# Shaping a minibinder against a RelE/ParE toxin

The target is a type II toxin-antitoxin system RelE/ParE family toxin from Acetomicrobium.

Target sequence: MLIYVLIYEDVFSVYALEKDDGSCDIAELLDISYSKNKEDGNLRAAMVRRIQGLAKGNLPISNVHHSIDKDIWQISSGKYRLLYFYDAGRRIICTHYFVKEKDKTPRKEINKAQKHRDDYFKAKKENTIRFKD

Starting minibinder: MSMLEKWEKLSAEEVAKLAEAAFSDPRDLKSLKKVLLEIGFSKEEAKEMLRAIKKSGEGPLQALYNYFAEKKAAQ

This is the structural model for those sequences.
């Protein structure tokens, strides 16, 4: 069973995967109390604002928001990269975030997001997803 | 199938196409209309949706969401 927690709701409802230990990496990214310093706090706050804009249906394509594959999208804030995909019912499903190291977006991160998407739709078909609001 | 039913039953793929068009250039209503027709709205339905977007002054997805929320409340 996959468990998704509600991050923010407007035109779209934005969800993120809850891990087996009950934690949610995306929720932690978006919590500015986890900031290491002022600049890190600014990067997290910018990501929060971008998630809110996305949920309102108002986050145009730019250097910080674009598709990185046919059905996988990326939002950036400095070193932070958040990947997501769309579902029916105006749900936005965040797969994970990662920290940009050095080079291009690694193929492994795209593959990871695609596997999460496949697992999501399989669980949806089997009716084994729980959405926590 | 009614216009509202089509909207509420949009698949993940259809939503992604609509979002891509709306986020690429929110003022390019020709491209948006093309996507609406491709995902199954009639020519008349698409024209009505574009009129709602123009009247709203908001981004296309917000405008359409509000339009269909109002339509649902009226049924």
């Amino acid at each position: 069973m996959l468990i998704y927690v509600l991050i923010y709701e407007d035109v779209f409802s934005v969800y993120a995967l809850e891990k087996d230990d009950g934690s949610c990496d995306i929720a932690e990214l978006l919590d500015i109390s986890y900031s290491k310093n002022k600049e890190d706090g600014n990067l997290r706050a910018a990501m929060v604002r971008r998630i809110q804009g996305l949920a309102k249906g108002n986050l145009p394509i730019s250097n910080v928001h674009h598709s990185i594959d046919k059905d996988i999208w990326q939002i950036s804030s400095g070193k932070y990269r958040l990947l997501y995909f769309y579902d029916a019912g105006r749900r936005i499903i965040c797969t994970h975030y990662f920290v940009k190291e050095k080079d291009k977006t690694p193929r492994k991160e795209i593959n990871k997001a695609q596997k999460h998407r496949d697992d999501y739709f399989k669980a949806k078909k089997e009716n084994t997803i729980r959405f926590k609001d | 199938m009614s216009m509202l039913e089509k909207w509420e039953k949009l698949s993940a793929e259809e939503v992604a196409k609509l979002a891509e068009a709306a986020f690429s250039d929110p003022r390019d209503l020709k491209s948006l209309k093309k996507v609406l027709l491709e995902i199954g709205f009639s020519k008349e339905e698409a024209k009505e949706m574009l009129r709602a977007i123009k009247k709203s002054g908001e981004g296309p997805l917000q405008a359409l969401y509000n339009y269909f929320a109002e339509k649902k409340a009226a049924q």

Every structure here is computed, and every effect comes from comparing predicted interfaces, with nothing measured.

## The patch at target V11 and R90

Q: The starting design is the first template, the best design so far against which a candidate is judged. Its Y65, on helix 5, rests against target V11 and R90. What does Y65M do?

A: Predicted affinity falls sharply, and the model can no longer place the binder with confidence. A flexible methionine probably cannot replace tyrosine's rigid ring and polar tip.

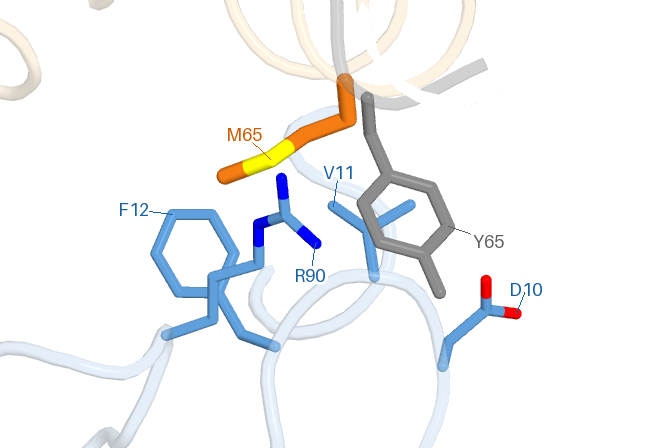
Binder change Y65M, with the old side chain in gray, the new one in orange, and target D10, V11, F12 and R90 in blue. Dashes in these pictures mark polar contacts in a single prediction; a bond that most other predictions lack is treated as absent in the text.

Q: What if Y65L puts a leucine where that tyrosine meets target V11 and R90?

A: This candidate is far less likely to bind, by the model, and has no reliable bound position. Hydrophobic character alone seems insufficient here.

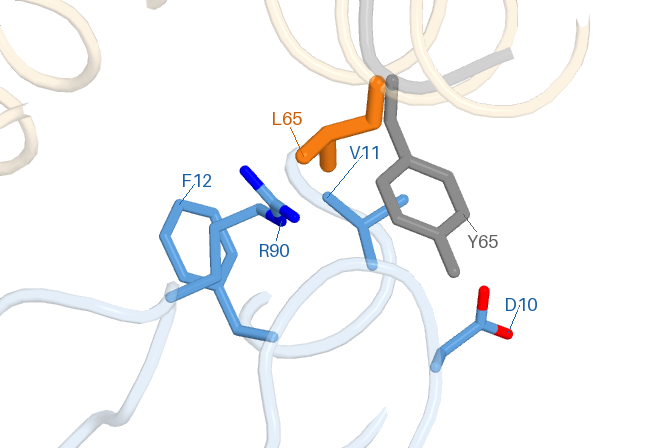
Y65L, overlaid on the template's pose, beside target D10, V11, F12 and R90.

## Around target Y86 to A88

Q: Binder A12, on helix 2, sits against target D87 and F121. How does A12I fare?

A: The change is predicted to impair binding severely. No convincing complex forms, perhaps because isoleucine needs more room than this spot offers.

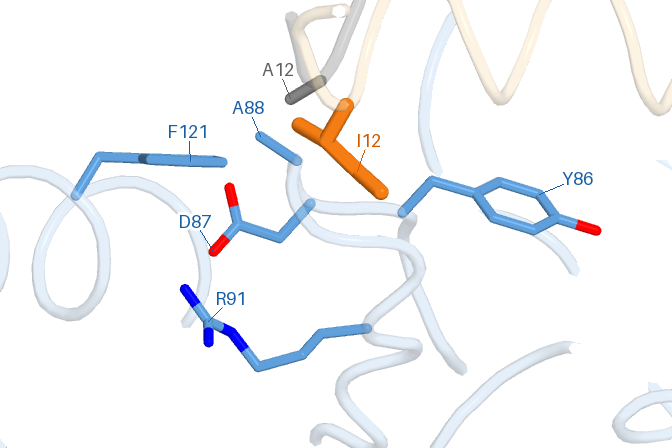
A12I, overlaid on the template's pose, with target Y86, D87, A88 and F121.

Q: Two turns along the helix, binder A19 lies against target Y86. What comes of A19I?

A: Predicted affinity drops steeply, and the binder's placement becomes uncertain. Alanine probably lets the helix approach the target's strand closely, whereas isoleucine would hold it away.

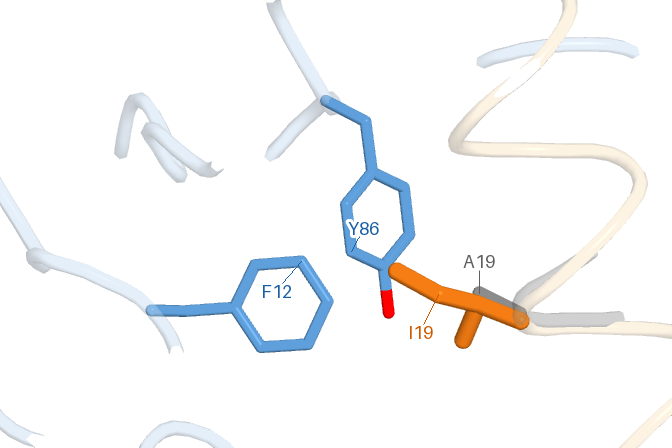
A19I, overlaid on the template's pose, near target F12 and Y86.

Q: Binder S11, in the loop before helix 2, only grazes target A88. What is the effect of S11L?

A: By the model, the candidate is much less likely to bind. Leucine makes the same marginal contact, so the contacts do not explain the loss.

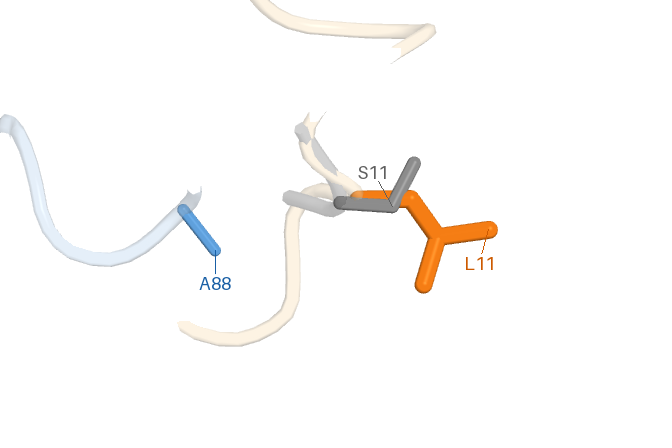
S11L next to target A88.

## Target residues facing helix 5

Q: Y65F removes just the hydroxyl from the binder ring that contacts target V11 and R90. How does it compare with the template?

A: It is predicted to impair binding greatly. The ring still meets both residues and also reaches target F12, so lost packing is no clear explanation. Since all three replacements fare badly, the tyrosine hydroxyl may matter.

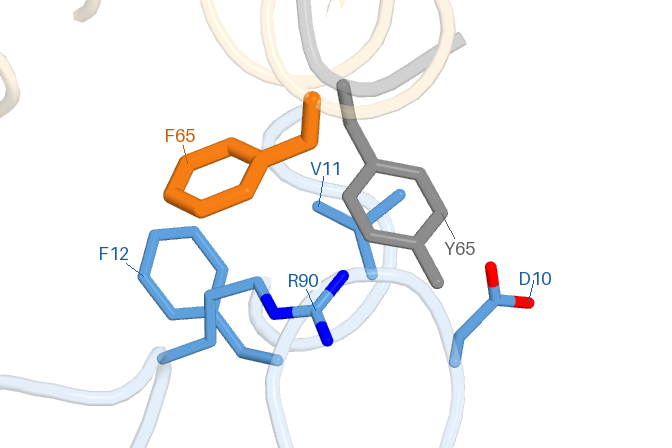
Y65F among target D10, V11, F12 and R90.

Q: Binder Q62 brushes target V11 and K56. What happens with Q62L?

A: Predicted affinity falls a long way, and the model settles on no trustworthy arrangement. Polar glutamine may suit the surroundings of a charged lysine better than leucine does.

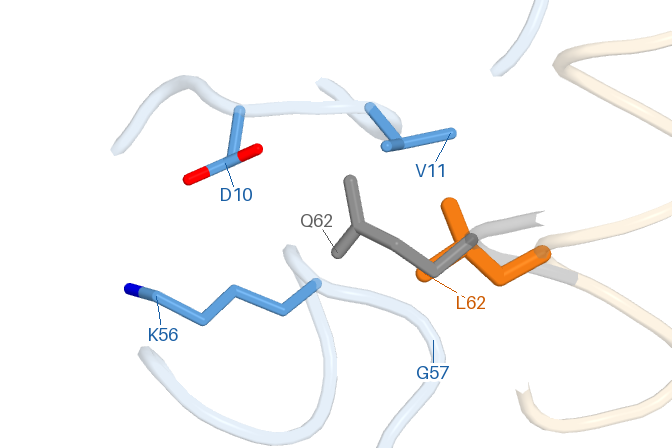
Q62L with target D10, V11, K56 and G57.

## From target Y86 to R90

Q: Binder A16, on helix 2, leans on target Y86. What does A16L bring?

A: The candidate is far less likely to bind, according to the model. Leucine contacts target D71 and W73 instead. Placing a bulky nonpolar group against an aspartate is a plausible cost.

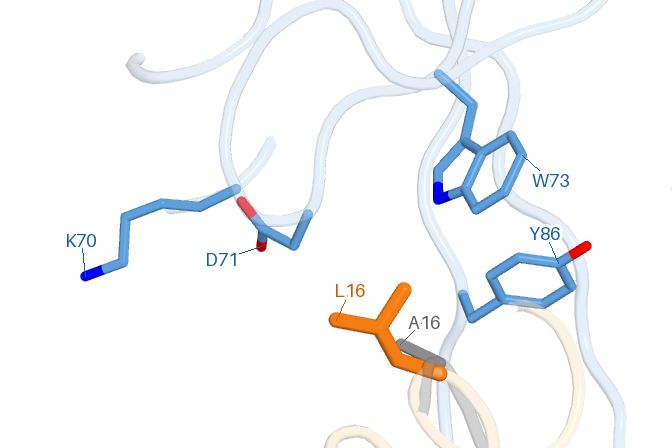
A16L amid target K70, D71, W73 and Y86.

Q: Binder W7, on helix 1, makes only glancing contact with target R90. What follows from W7D?

A: Predicted affinity is about the same, so the template stays. The aspartate forms a salt bridge with target R90, and the backbones of binder Q62 and target G57 gain a hydrogen bond. The cost of drawing charged groups out of water may offset these gains.

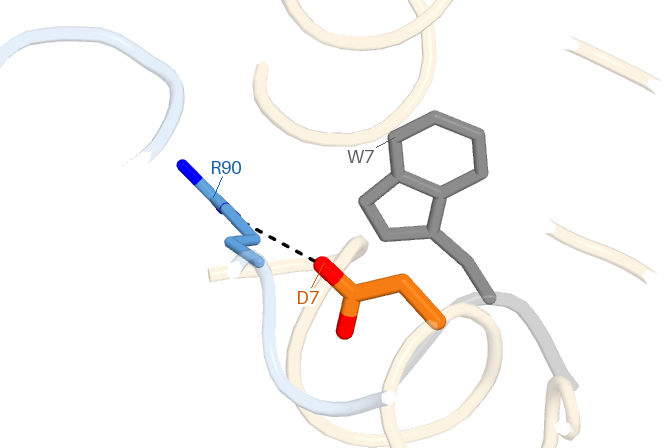
W7D beside target R90.

Q: Binder V15, on helix 2, nestles against target F12 and Y86. V15I adds a single carbon; what is the result?

A: The change is predicted to impair binding heavily, and no dependable complex emerges. Valine seems to fill the space by these rings already.

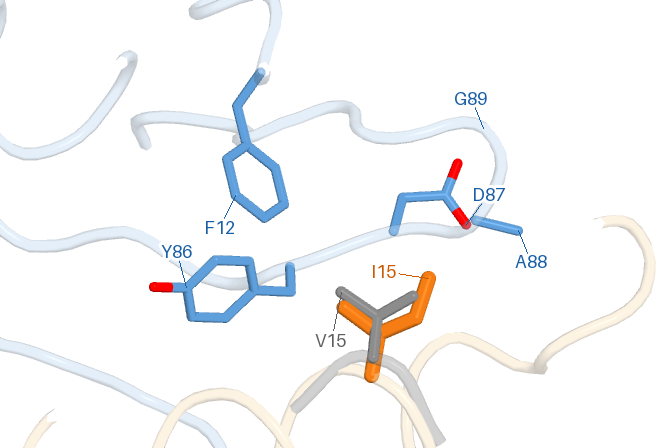
V15I with target F12, Y86, D87, A88 and G89.

## Target W73 and the stretch from K56 to I61

Q: Further along helix 2, binder E20 lies against target W73. What does reversing its charge with E20K do?

A: Predicted affinity is essentially unchanged, and the change is not kept. Lysine rests on the same ring, suggesting that the sign of the charge matters little.

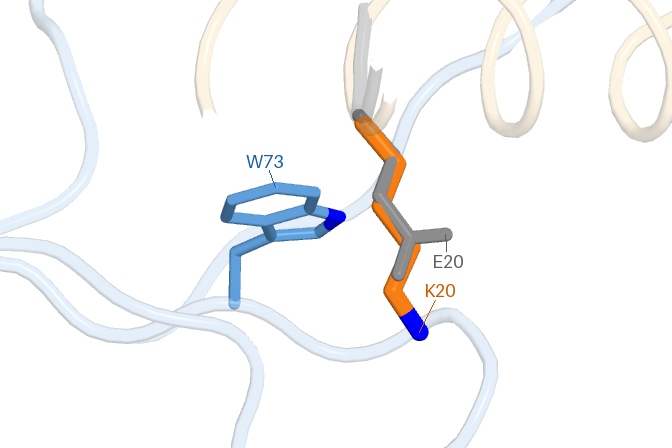
E20K beside target W73.

Q: What about Q62F, which puts an aromatic ring where the binder's glutamine skims target V11 and K56?

A: Predicted affinity plunges, leaving the binder without a well-defined position. Together with Q62L, this suggests that the site disfavors hydrophobic replacements.

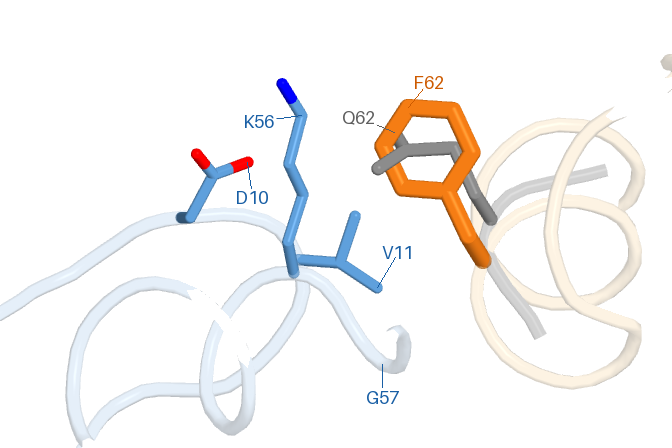
Q62F near target D10, V11, K56 and G57.

Q: How does the binder respond when E20L replaces the glutamate lying on target W73?

A: The change is predicted to improve binding, and this candidate becomes the template. Leucine keeps that contact, and binder P26 now meets target P60. A nonpolar side chain probably suits the tryptophan better than either charged one.

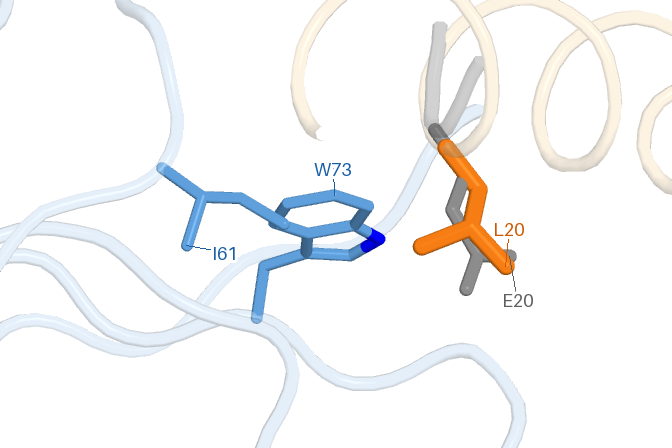
E20L with target I61 and W73.

Q: Binder F23, on helix 2, contacts target L54, G57, N58, L59, P60, H65 and W73, and its backbone hydrogen-bonds to that of target I61. What does F23L do?

A: Predicted affinity rises, and F23L joins E20L in the template. Leucine retains target P60, W73 and the backbone bond but gives up the rest, while binder Y65 loses a hydrogen bond to the backbone of target G89. The contacts do not explain the gain, though a smaller residue might fit with less strain.

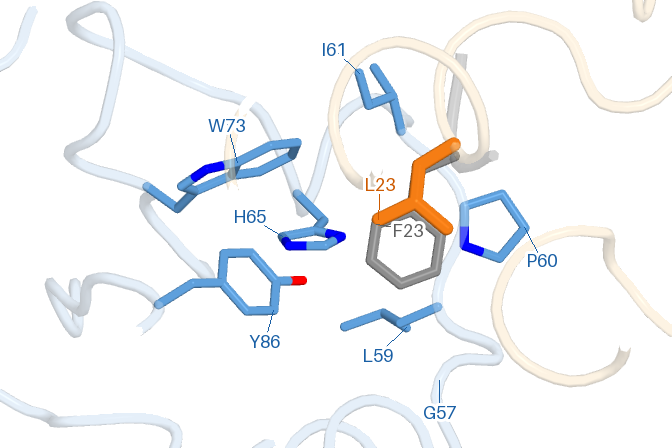
F23L among target G57, L59, P60, I61, H65 and W73.

## Along binder helix 2

Q: What happens when A12M lengthens the binder side chain facing target D87 and F121?

A: The candidate is far less likely to bind, by the model. Methionine reaches target D71, Y86, R117 and F121, but binder L23 loses target W73. As with isoleucine, the extra bulk probably unseats the helix.

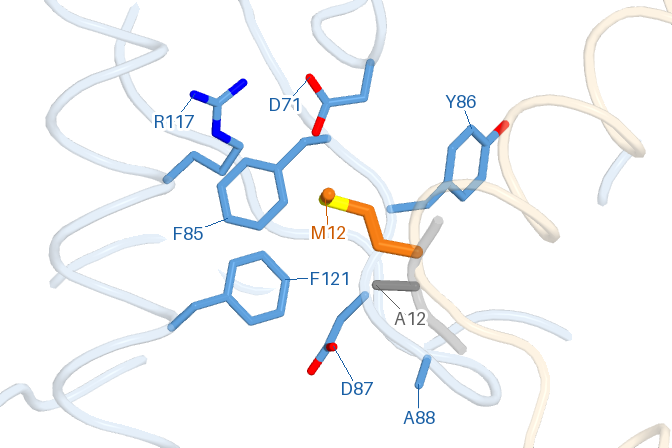
A12M with target D71, Y86, D87, R117 and F121.

Q: Binder A19 still rests on target Y86. How does A19V fare?

A: Predicted affinity falls, so alanine stays. Valine keeps the contact, but binder L23 loses target P60 and W73 and its backbone bond to target I61. This fits A19I: enlarging this residue seems to lift the helix away.

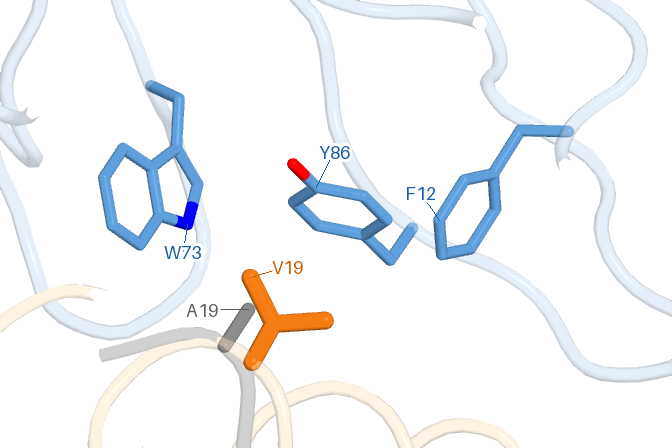
A19V near target F12, W73 and Y86.

Q: In the current template, binder A16 only lightly contacts target D71, W73 and Y86. What is the effect of A16N?

A: The candidate is more likely to bind, by the model, and becomes the template. Asparagine lies against target D71 and hydrogen-bonds to target W73 and the backbone of target K70. Its amide probably satisfies polar groups that leucine, tried in the earlier template, could not.

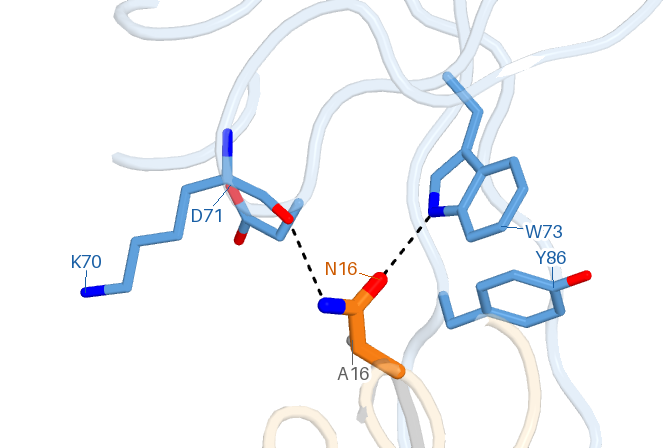
A16N amid target K70, D71, W73 and Y86.

## The whole interface

The best design carries A16N, E20L and F23L. Its interface is confidently modelled, and its predicted affinity is far above that of the start.

Final sequence: MSMLEKWEKLSAEEVNKLALAALSDPRDLKSLKKVLLEIGFSKEEAKEMLRAIKKSGEGPLQALYNYFAEKKAAQ

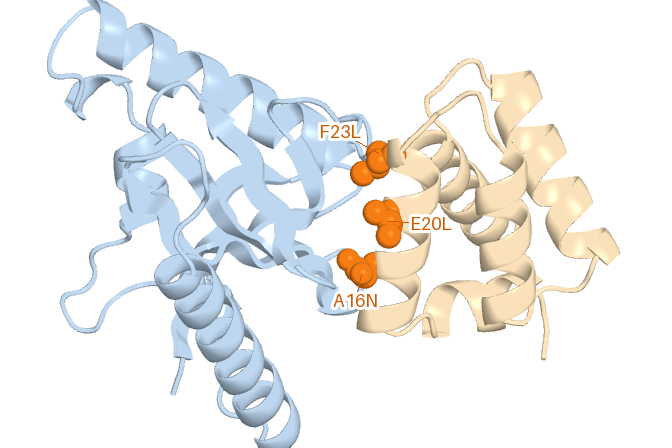
The final complex, with the target in pale blue, the binder in pale orange, and side chains that differ from the start as orange spheres.

The predictions favor a binder whose helix 2 lies close to target W73 and Y86. That means alanine at binder positions 12 and 19, valine at 15, a hydrogen-bonding asparagine at 16, and leucines at 20 and 23 against target W73, with the backbone bond to target I61 preserved. On helix 5, they favor polar Q62 beside target K56 to N58, and Y65 against target V11, F12 and R90. Binder L61, never varied, covers target F12 and G57.

The predictions argue against extra bulk at binder positions 12, 15 and 19, leucine at 11 or 16, hydrophobic residues at 62, and replacing Y65, even with phenylalanine.